# Tuning an antibody Fv against a bacterial Bro-N domain-containing protein

The target is a bacterial Bro-N domain-containing protein: MPTKPETFFVGKDVALALGDSKPENAISTHVDIEDKTTTLIQGTGSNYKSKVVIINESGLYSLILSSKLPQAKAFKRWVTSEVLPQIRQTGG

The starting Fv, numbered sequentially along each chain: VH: EVQLVESGGGLVQPGGSLKLSCAASGFIFNLYVPHWVRQASGKGLEWVGRIVVLFGRTATAYAASMRGRLTISRDDSKNTAFLQMNSLKSDDTAMYYCVIQRLVKPPQWGQGTLVTVSS VL: DIVMTQSPLSLSVTPGEPASISCRSSQSLLDSEGINYLEWYLQKPGQSPQPLIYLASIRHSGVPDRFSGSGSGTDFTLKIIRVEAEDAGTYYCMQTFQSPYTFGQGTRLEIK

Here is the predicted structure of the unmutated complex.
């Protein structure tokens, strides 16, 4: 068990931003069941709550790796060419 | 809607130290990557550094001119980033901006905090 | 460090006319996937910079379509088709190809 809170993302928002026309399908296809869960959120100005799928960091990368958009490729390059090497250099 | 509040700027003598803060508030289900950028009065923009935590591991990068005098850190429980500046010189006088890099949204800039190093 | 050079450093434009700002890098910002790591910002007087363009040519959400970015490798251009009074300020290009990230020196746009 990790000792710190996991970071979560709204899966639909990420998939839409990565250019997926069917965000629910992208999540079901590319994000493993252990990397997603459903939560309730209350809409602005409403007592009505809706179910929203949230994904963890592993789920985020699953969507990024399946995307062919330039911004997803740029993010991958940033991680592999800058972030991961910097972690290794600092012993981090 | 993310709100950024920078603080900690002020007047300091050469050789002194300051710690700047950048607090982010609002609903956050997004990547949080704070950068610092500075701008001397009437001059251009200069990237200072950034910090990111990925899978519990920290990576930092700094501008060459600032290396050794700066430490960027963050407190994840408060969504706050810090810039510790030591051995300040008069040419460090500038507006210091916090800039939050986000995955699927434009980077968000704060309003800046002014640091004046005066002999 | 990658040096970013902008030209002109200042220009004055009649409202409704086009404007063009050049940015040149000391080395290529193009990766093996064909992506250029170049951003454009506008700083209006008394304000913090605001993002306009990323990856050389992609407008950020909410940026008017009169702004366009083009170029590849070492030569990049920001164009404004029909300049409006609210476009006044200083424009910066910035490379994000590798740290340390670096800005051009800025181009001040005035409206006649």
């Amino acid at each position: 068990m990790p000792t710190k809170p996991e970071t979560f993302f709204v899966g639909k928002d990420v998939a839409l931003a990565l250019g997926d026309s069917k965000p629910e399908n992208a999540i079901s296809t590319h994000v493993d069941i252990e990397d997603k869960t459903t939560t309730l959120i209350q809409g602005t100005g409403s007592n009505y709550k809706s179910k929203v799928v949230i994904i963890n960091e592993s789920g985020l990368y699953s969507l990024i790796l399946s995307s062919k958009l330039p911004q997803a490729k740029a993010f991958k390059r940033w991680v592999t060419s800058e972030v991961l090497p910097q972690i290794r250099q600092t012993g981090g | 809607e993310v709100q950024l509040v920078e603080s900690g700027g002020g007047l300091v003598q050469p050789g002194g130290s300051l710690k700047l803060s950048c607090a982010a508030s609002g609903f956050i289900f997004n990547l949080y990557v704070p950068h610092w950028v500075r701008q001397a009065s009437g001059k251009g923009l200069e990237w200072v550094g950034r910090i990111v935590v990925l899978f519990g591991r920290t990576a930092t990068a700094y501008a060459a001119s600032m290396r050794g005098r700066l430490t960027i850190s963050r407190d994840d429980s408060k969504n706050t980033a810090f810039l510790q500046m030591n051995s300040l010189k008069s040419d460090d006088t500038a507006m210091y901006y916090c800039v939050i890099q986000r995955l699927v949204k434009p980077p968000q800039w704060g309003q800046g905090t002014l640091v004046t190093v005066s002999s | 460090d990658i040096v970013m050079t902008q030209s002109p450093l200042s220009l004055s434009v009649t409202p409704g006319e086009p404007a063009s700002i050049s940015c040149r890098s000391s080395q290529s910002l193009l990766d093996s996937e064909g992506i250029n790591y170049l951003e454009w910002y506008l700083q209006k007087p008394g304000q913090s910079p605001q993002p306009l363009i990323y990856l050389a040519s992609i407008r950020h959400s909410g940026v008017p379509d009169r702004f366009s970015g083009s170029g590849s490798g070492t030569d990049f251009t920001l164009k404004i088709i029909r300049v409006e009074a609210e476009d006044a300020g200083t424009y910066y290009c910035m490379q994000t190809f590798q740290s340390p990230y670096t800005f051009g020196q800025g181009t001040r746009l005035e409206i006649k």

All structures and binding changes described here are computational predictions, not experimental observations.

## The heavy-chain loops around target Phe9, Tyr61 and Phe75

The first mutant is heavy-chain L31F+F55M+Q101R. Leu31 rests against target Phe9 and Phe75, Phe55 covers target Glu57, Ser58 and Tyr61, and Gln101 grazes target Trp78. The mutant ranks about level with the parent sequence, which stays. Phe31 trades target Phe9 for Tyr61 and Trp78, Met55 loses a backbone hydrogen bond to target Glu57, and Arg101 finds no lasting partner. Gains and losses may cancel.

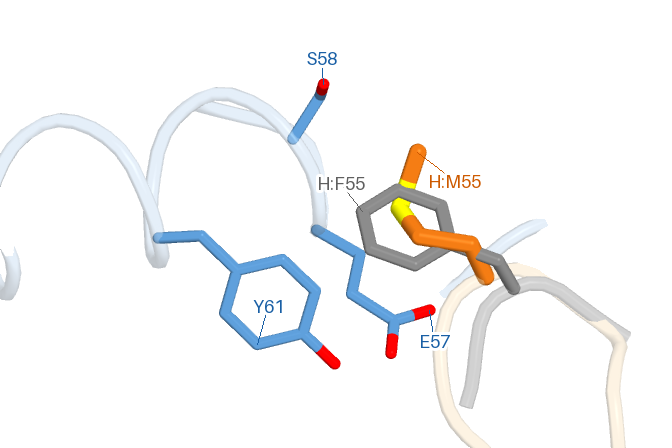
Heavy-chain F55M beside target Glu57, Ser58 and Tyr61, with the old side chain gray, the new one orange and target residues blue. These views use one predicted model apiece and draw its polar contacts as dashes; only those that persist from model to model count as bonds in the text.

Heavy-chain L31V+F55N shrinks the side chains facing target Phe75 and Tyr61, while light-chain Q98R replaces a glutamine that skims target Glu82. The modelled interaction hardly changes, and the mutations are dropped. Val31 touches target Leu60 and Phe75, and Arg98 stays peripheral. Asn55 keeps only the backbone bond to target Glu57, suggesting that an aromatic ring is dispensable here.

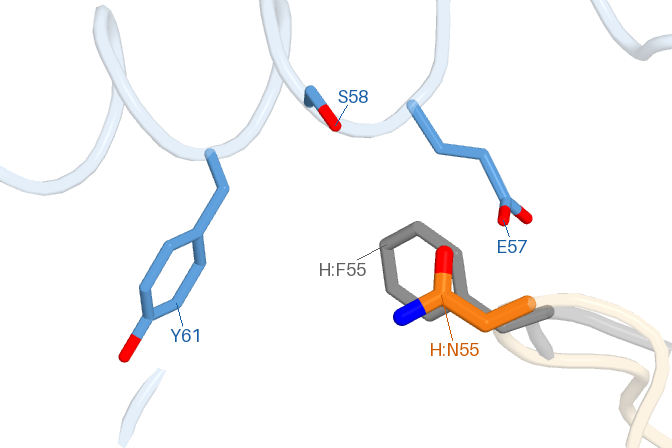
Heavy-chain F55N with target Glu57, Ser58 and Tyr61.

Next comes heavy-chain F29M+L54Y+V104E. Phe29 lies along target Phe8, Phe9 and Val10, Leu54 meets target Tyr61, Val79 and Val83, and Val104 touches target Ala17. Predicted binding is about the same, so the parent sequence stands. Tyr54 adds target Leu84 and Ile87 and Glu104 adds target Leu18, but Met29 lets go of target Phe8 and Val10, possibly offsetting those gains.

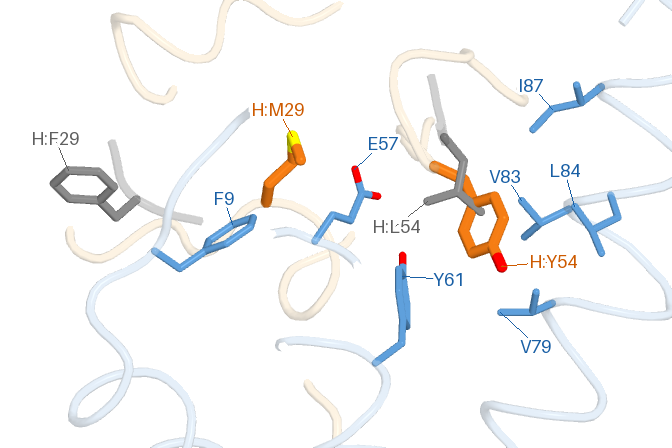
Heavy-chain L54Y+F29M with target residues including Phe9, Tyr61, Val83 and Ile87.

Heavy-chain F29Y+L31F+P107L changes both CDR-H1 residues touching target Phe9, plus a CDR-H3 proline with no stable contact. The combination is computed to be favorable and becomes the parent sequence. Tyr29 extends to target Thr39, Ile41 and Ile54 and forms a backbone-to-backbone hydrogen bond with target Val10. Phe31 adds target Trp78, while Leu107 stays unengaged. Fuller coverage of this largely hydrophobic surface probably helps, though no mutation can be credited alone.

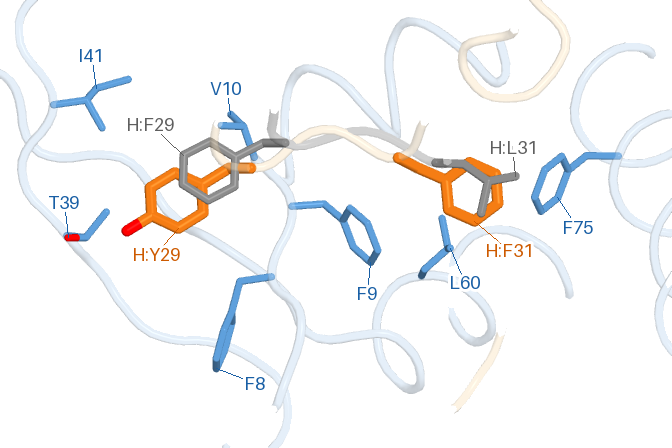
Heavy-chain F29Y+L31F with target residues including Phe9, Val10, Ile41 and Phe75.

Heavy-chain F31L+L103I is paired with light-chain Y54K. Phe31 sits among target Phe9, Phe75 and Trp78, Leu103 contacts target Val14, Ala17 and Phe75, and the framework residue Tyr54 leans on target Gln71. This mutant ranks lower. Leu31 gives up target Trp78, Ile103 exchanges target Val14 and Ala17 for Leu60, and Lys54 still reaches target Gln71. The two heavy-chain replacements may fit the hydrophobic patch less snugly.

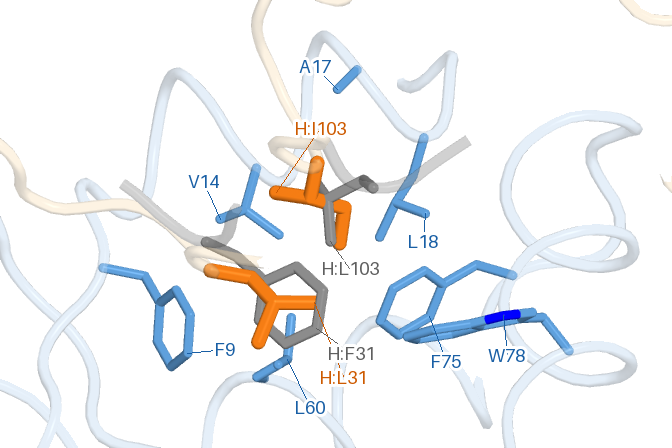
Heavy-chain L103I+F31L with target residues including Val14, Ala17, Phe75 and Trp78.

## Both chains along the target's helices

Heavy-chain V52I comes with light-chain E33D+Y54F. Val52 touches target Trp78 and Val83, Glu33 forms a salt bridge with target Lys73, and Tyr54 contacts target Gln71. The modelled interaction gets much weaker. Ile52 and Phe54 keep their predecessors' partners, but Asp33 has a backbone hydrogen bond in place of the salt bridge. Aspartate may be too short to pair with the charge, and isoleucine may crowd target Trp78, which loses contact with heavy-chain Arg50.

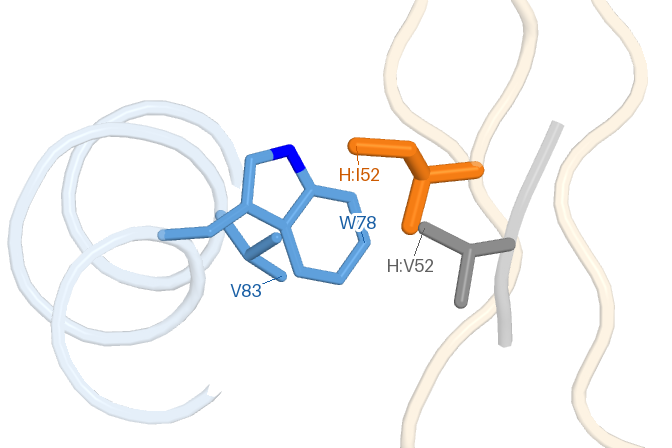
Heavy-chain V52I beside target Trp78 and Val83.

Light-chain L30V trims a CDR-L1 leucine that has no lasting hold on the target. The mutation is computed to be roughly neutral and is not kept. Valine also stays off the target, which probably explains the indifference.

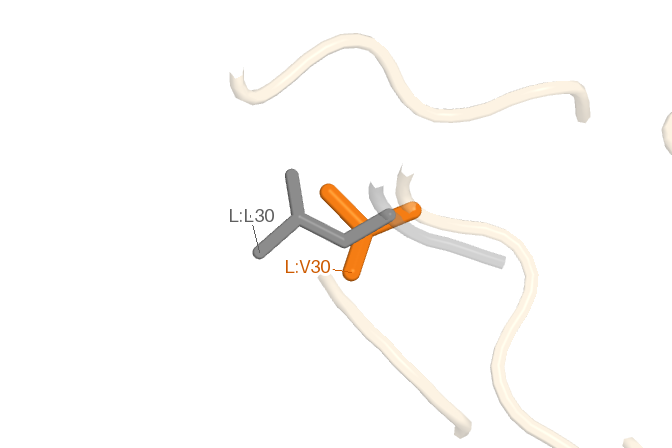
Light-chain L30V, with no target residue near enough to draw.

Another mutant joins heavy-chain V52L+V104W to light-chain F97I. Val52 meets target Trp78 and Val83, and Val104 now touches target Gln71 and Ala74. Phe97 lies against target Arg77 and makes a backbone hydrogen bond to it. The result is expected to be a far weaker binder. Trp104 spreads across target Ala17, Leu18, Ile64, Gln71 and Ala72, Leu52 keeps the same partners, and Ile97 retains only the hydrogen bond. The bulkier side chains may displace their neighbors, since heavy-chain Leu103 loses target Ala17 and heavy-chain Val33 loses target Trp78.

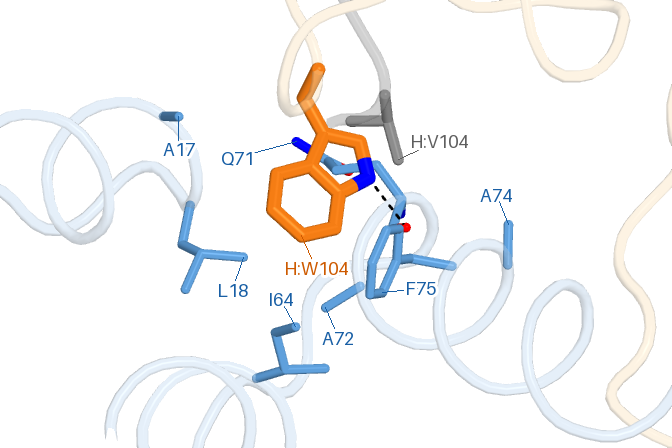
Heavy-chain V104W among target residues including Ala17, Leu18, Ile64 and Gln71.

In heavy-chain F55M+Q101R+R102H, the outgoing Phe55 contacts target Glu57 and Tyr61, Gln101 touches target Trp78, and Arg102 has no regular partner. The modelled interaction gets stronger, and all three mutations are carried forward. His102 settles against target Asp13 and Ala17, Met55 keeps target Tyr61 and the backbone bond to Glu57, and Arg101 disengages. F55M+Q101R appeared earlier in a neutral mutant, so histidine is a plausible contributor, but the parent sequence differed then.

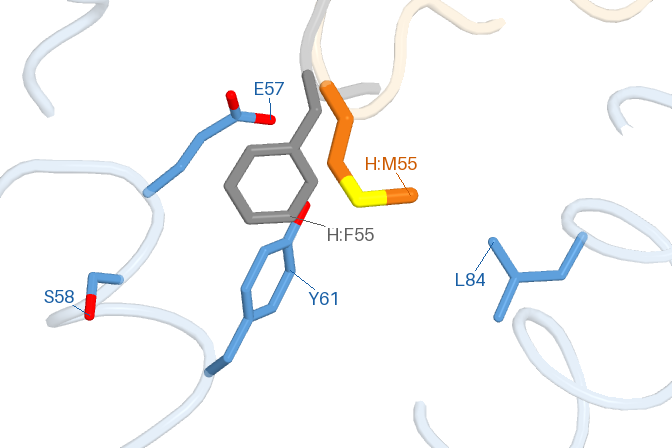
Heavy-chain F55M with target Glu57, Ser58, Tyr61 and Leu84.

## The target surface from Pro70 to Glu82

Heavy-chain R50I is combined with light-chain Y37G+Y54Q. Arg50 rests on target Trp78 and forms a salt bridge with Glu82, Tyr37 covers target Ala74 and Arg77, and Tyr54 meets target Gln71. The mutant ranks far lower. Ile50 keeps only target Trp78, Gly37 makes no stable contact, and Gln54 just brushes target Gln71. Removing a charge pair and two aromatic rings at once probably strips away too much support.

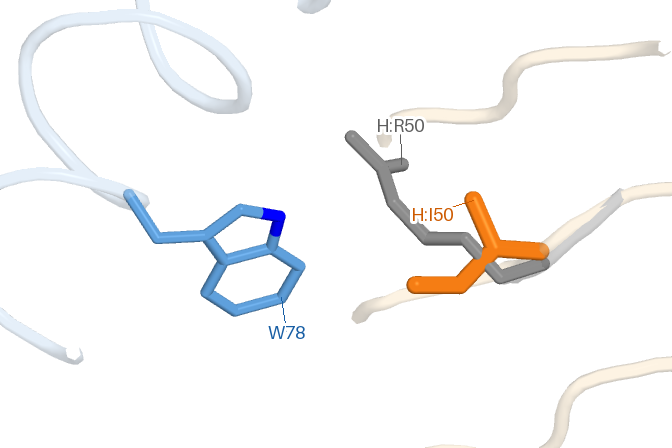
Heavy-chain R50I near target Trp78, with the old binder overlaid on the new pose.

Light-chain I35L+L55W+F97W alters each light-chain CDR. Ile35 touches target Pro70 and Lys73, Leu55 spans target Pro70, Gln71 and Ala74, and Phe97 adjoins target Arg77. The set is computed to be unfavorable. Leu35 swaps target Lys73 for Gln71, Trp55 loses target Pro70, and Trp97 gains no new partner. The added bulk seems to disturb the fit along this helix.

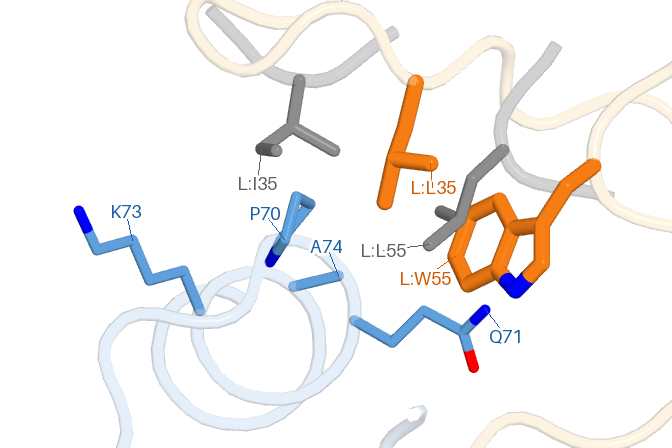
Light-chain L55W+I35L with target Pro70, Gln71, Lys73 and Ala74.

Heavy-chain R50N and light-chain E33W+Y101T change residues with polar links: Arg50 pairs with target Glu82, Glu33 pairs with target Lys73, and Tyr101 hydrogen-bonds to target Trp78. A much weaker binder is expected. Asn50 and Thr101 fall out of contact, while Trp33 lies along target Lys73 and Lys76. Contact with an uncharged ring apparently cannot replace the salt bridges and hydrogen bond.

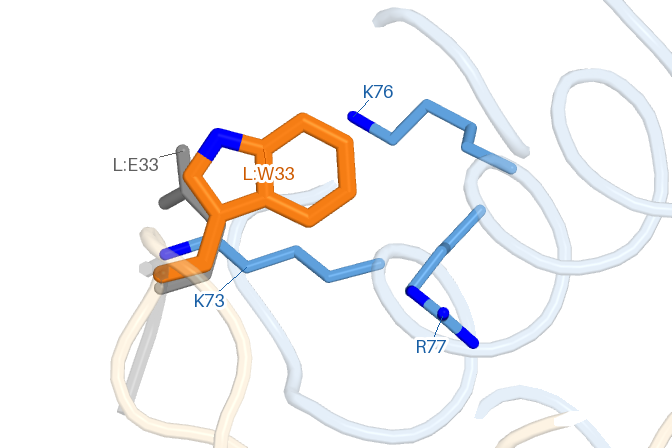
Light-chain E33W beside target Lys73, Lys76 and Arg77.

Heavy-chain A59T accompanies light-chain I35F+Y37N. Ala59 grazes target Val83, Gln86 and Ile87, Ile35 contacts target Pro70 and Lys73, and Tyr37 covers target Ala74 and Arg77. Together they are computed to be strongly unfavorable. Thr59 meets target Ile87, Phe35 touches target Lys73 and Ala74, and Asn37 hydrogen-bonds to target Arg77. However, the pose shifts, and heavy-chain Tyr29 loses its backbone bond to target Val10. The new local contacts seem to come at a cost elsewhere.

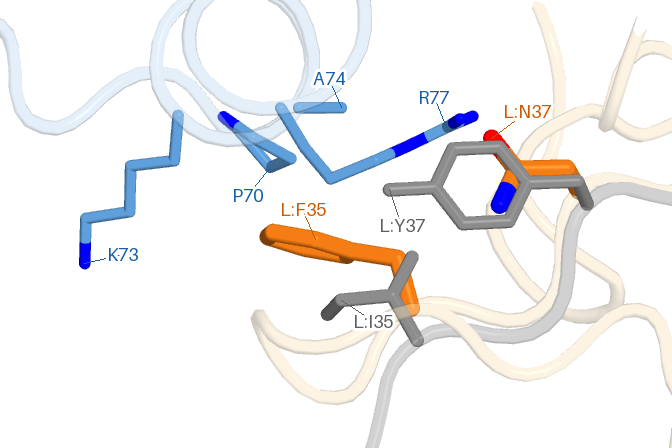
Light-chain I35F+Y37N with target Pro70, Lys73, Ala74 and Arg77, the old binder overlaid on the new pose.

## CDR-H1, CDR-L3 and the surrounding loops

Heavy-chain Y29F+F31L+M55F restores three starting residues. Tyr29 contacts target Phe8, Phe9, Val10 and Ile41, Phe31 touches target Phe9, Leu60 and Phe75, and Met55 rests on target Tyr61. The modelled interaction gets weaker. Phe29 keeps the backbone bond but loses target Phe8 and Ile41, and Leu31 loses target Leu60. Phe55 matches methionine's contacts, making the CDR-H1 changes the likelier cause.

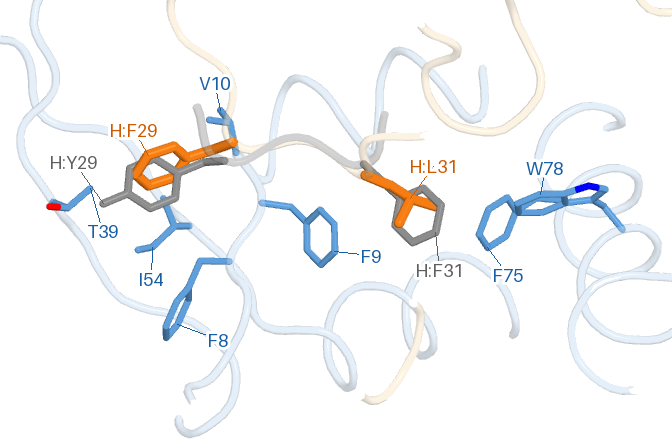
Heavy-chain Y29F+F31L with target residues including Phe8, Phe9, Val10 and Phe75.

In light-chain I35V+I58L+S99D, the original Ile35 meets target Pro70 and Lys73, Ile58 touches target Gln71, and Ser99 hydrogen-bonds to target Glu82. This mutant ranks much lower than the parent sequence. Val35 and Leu58 keep the same partners. Asp99 hydrogen-bonds to target Gln86 but puts a negative charge beside target Glu82, whose salt bridge to heavy-chain Arg50 disappears. Repulsion is the likely problem.

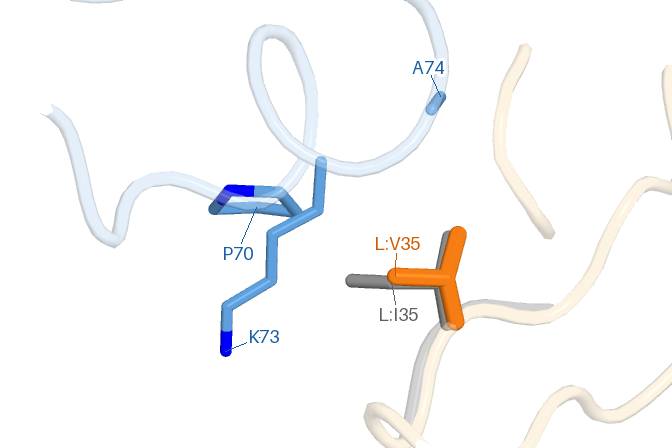
Light-chain I35V beside target Pro70, Lys73 and Ala74.

Heavy-chain Y29W changes only the tyrosine lying against target Phe8, Phe9, Val10 and Ile41. It is computed to be highly unfavorable. Trp29 holds no stable contact, and even the backbone bond to target Val10 is gone. The larger ring system probably does not fit where tyrosine sits.

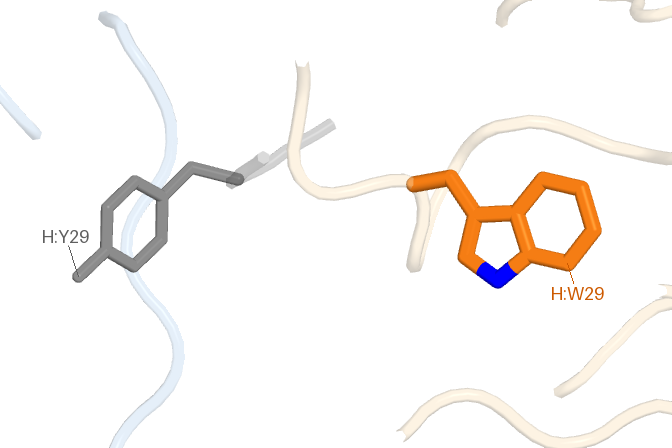
Heavy-chain Y29W, with the old binder overlaid on the new pose and no target residue near enough to draw.

Light-chain F97L replaces the ring resting against target Arg77. The mutant is expected to be a stronger binder and becomes the parent sequence. Leu97 preserves both that contact and the backbone hydrogen bond. Elsewhere, light-chain Ile58 gains target Pro70 while some other contacts fade. The predicted gain belongs to this one mutation, but the contacts do not clearly explain it.

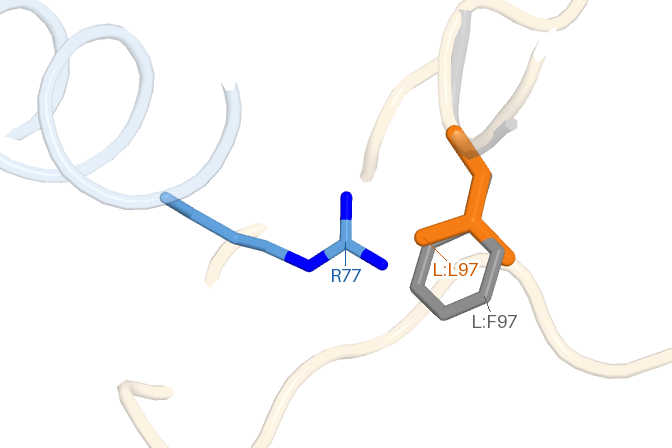
Light-chain F97L next to target Arg77.

Heavy-chain M55F is tried with light-chain I35V+S99K. Met55 engages target Glu57 and Tyr61, Ile35 touches target Pro70 and Lys73, and Ser99 hydrogen-bonds to target Glu82. The combination ranks lower. Phe55 and Val35 keep those partners, whereas Lys99 lies against target Glu82 with neither a hydrogen bond nor a salt bridge. Serine's geometry may matter more here than an opposite charge.

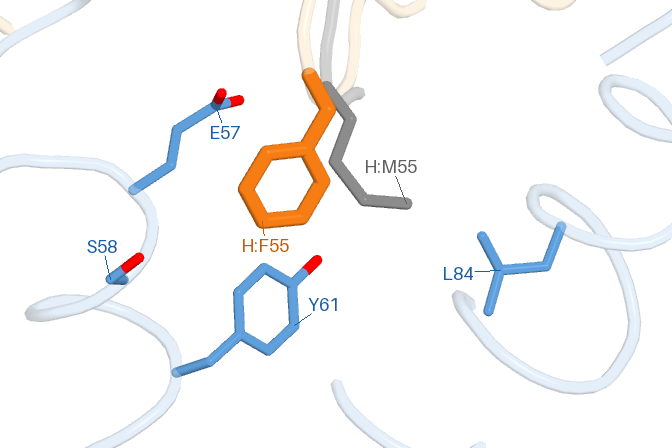
Heavy-chain M55F with target Glu57, Ser58, Tyr61 and Leu84.

## The whole interface

The best design ranks far higher than the start and carries heavy-chain F29Y+L31F+F55M+Q101R+R102H+P107L with light-chain F97L.

Its sequence: VH: EVQLVESGGGLVQPGGSLKLSCAASGFIYNFYVPHWVRQASGKGLEWVGRIVVLMGRTATAYAASMRGRLTISRDDSKNTAFLQMNSLKSDDTAMYYCVIRHLVKPLQWGQGTLVTVSS VL: DIVMTQSPLSLSVTPGEPASISCRSSQSLLDSEGINYLEWYLQKPGQSPQPLIYLASIRHSGVPDRFSGSGSGTDFTLKIIRVEAEDAGTYYCMQTLQSPYTFGQGTRLEIK

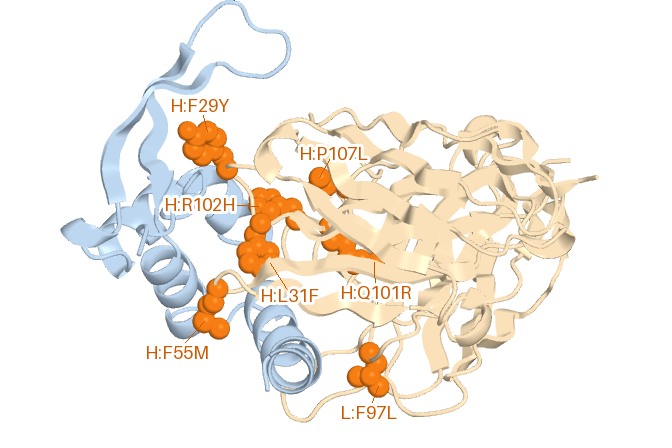
The final complex, with the target pale blue, the binder pale orange and side chains that differ from the start as orange spheres.

The predictions favor a heavy chain that covers the target's hydrophobic surface with well-sized side chains. That means Tyr29 along target Phe8, Val10 and Ile41, Phe31 and Leu103 around target Phe75, and compact valines at 52 and 104. His102 may add support at target Asp13 and Ala17, while heavy-chain position 55 appears fairly tolerant.

On the light chain, they favor aliphatic Ile35 and Leu55 near target Pro70, with Tyr37 and Leu97 at target Arg77. They also favor keeping the polar links: light-chain Glu33 to target Lys73, and both heavy-chain Arg50 and light-chain Ser99 to target Glu82.

The predictions argue against an acid beside target Glu82, against shortening the salt-bridging side chains, and against adding tryptophan simply to cover more surface. Most of these preferences are inferred from combined mutations. The firmest, each isolated by a single mutation, are tyrosine over tryptophan at heavy-chain 29 and leucine over phenylalanine at light-chain 97.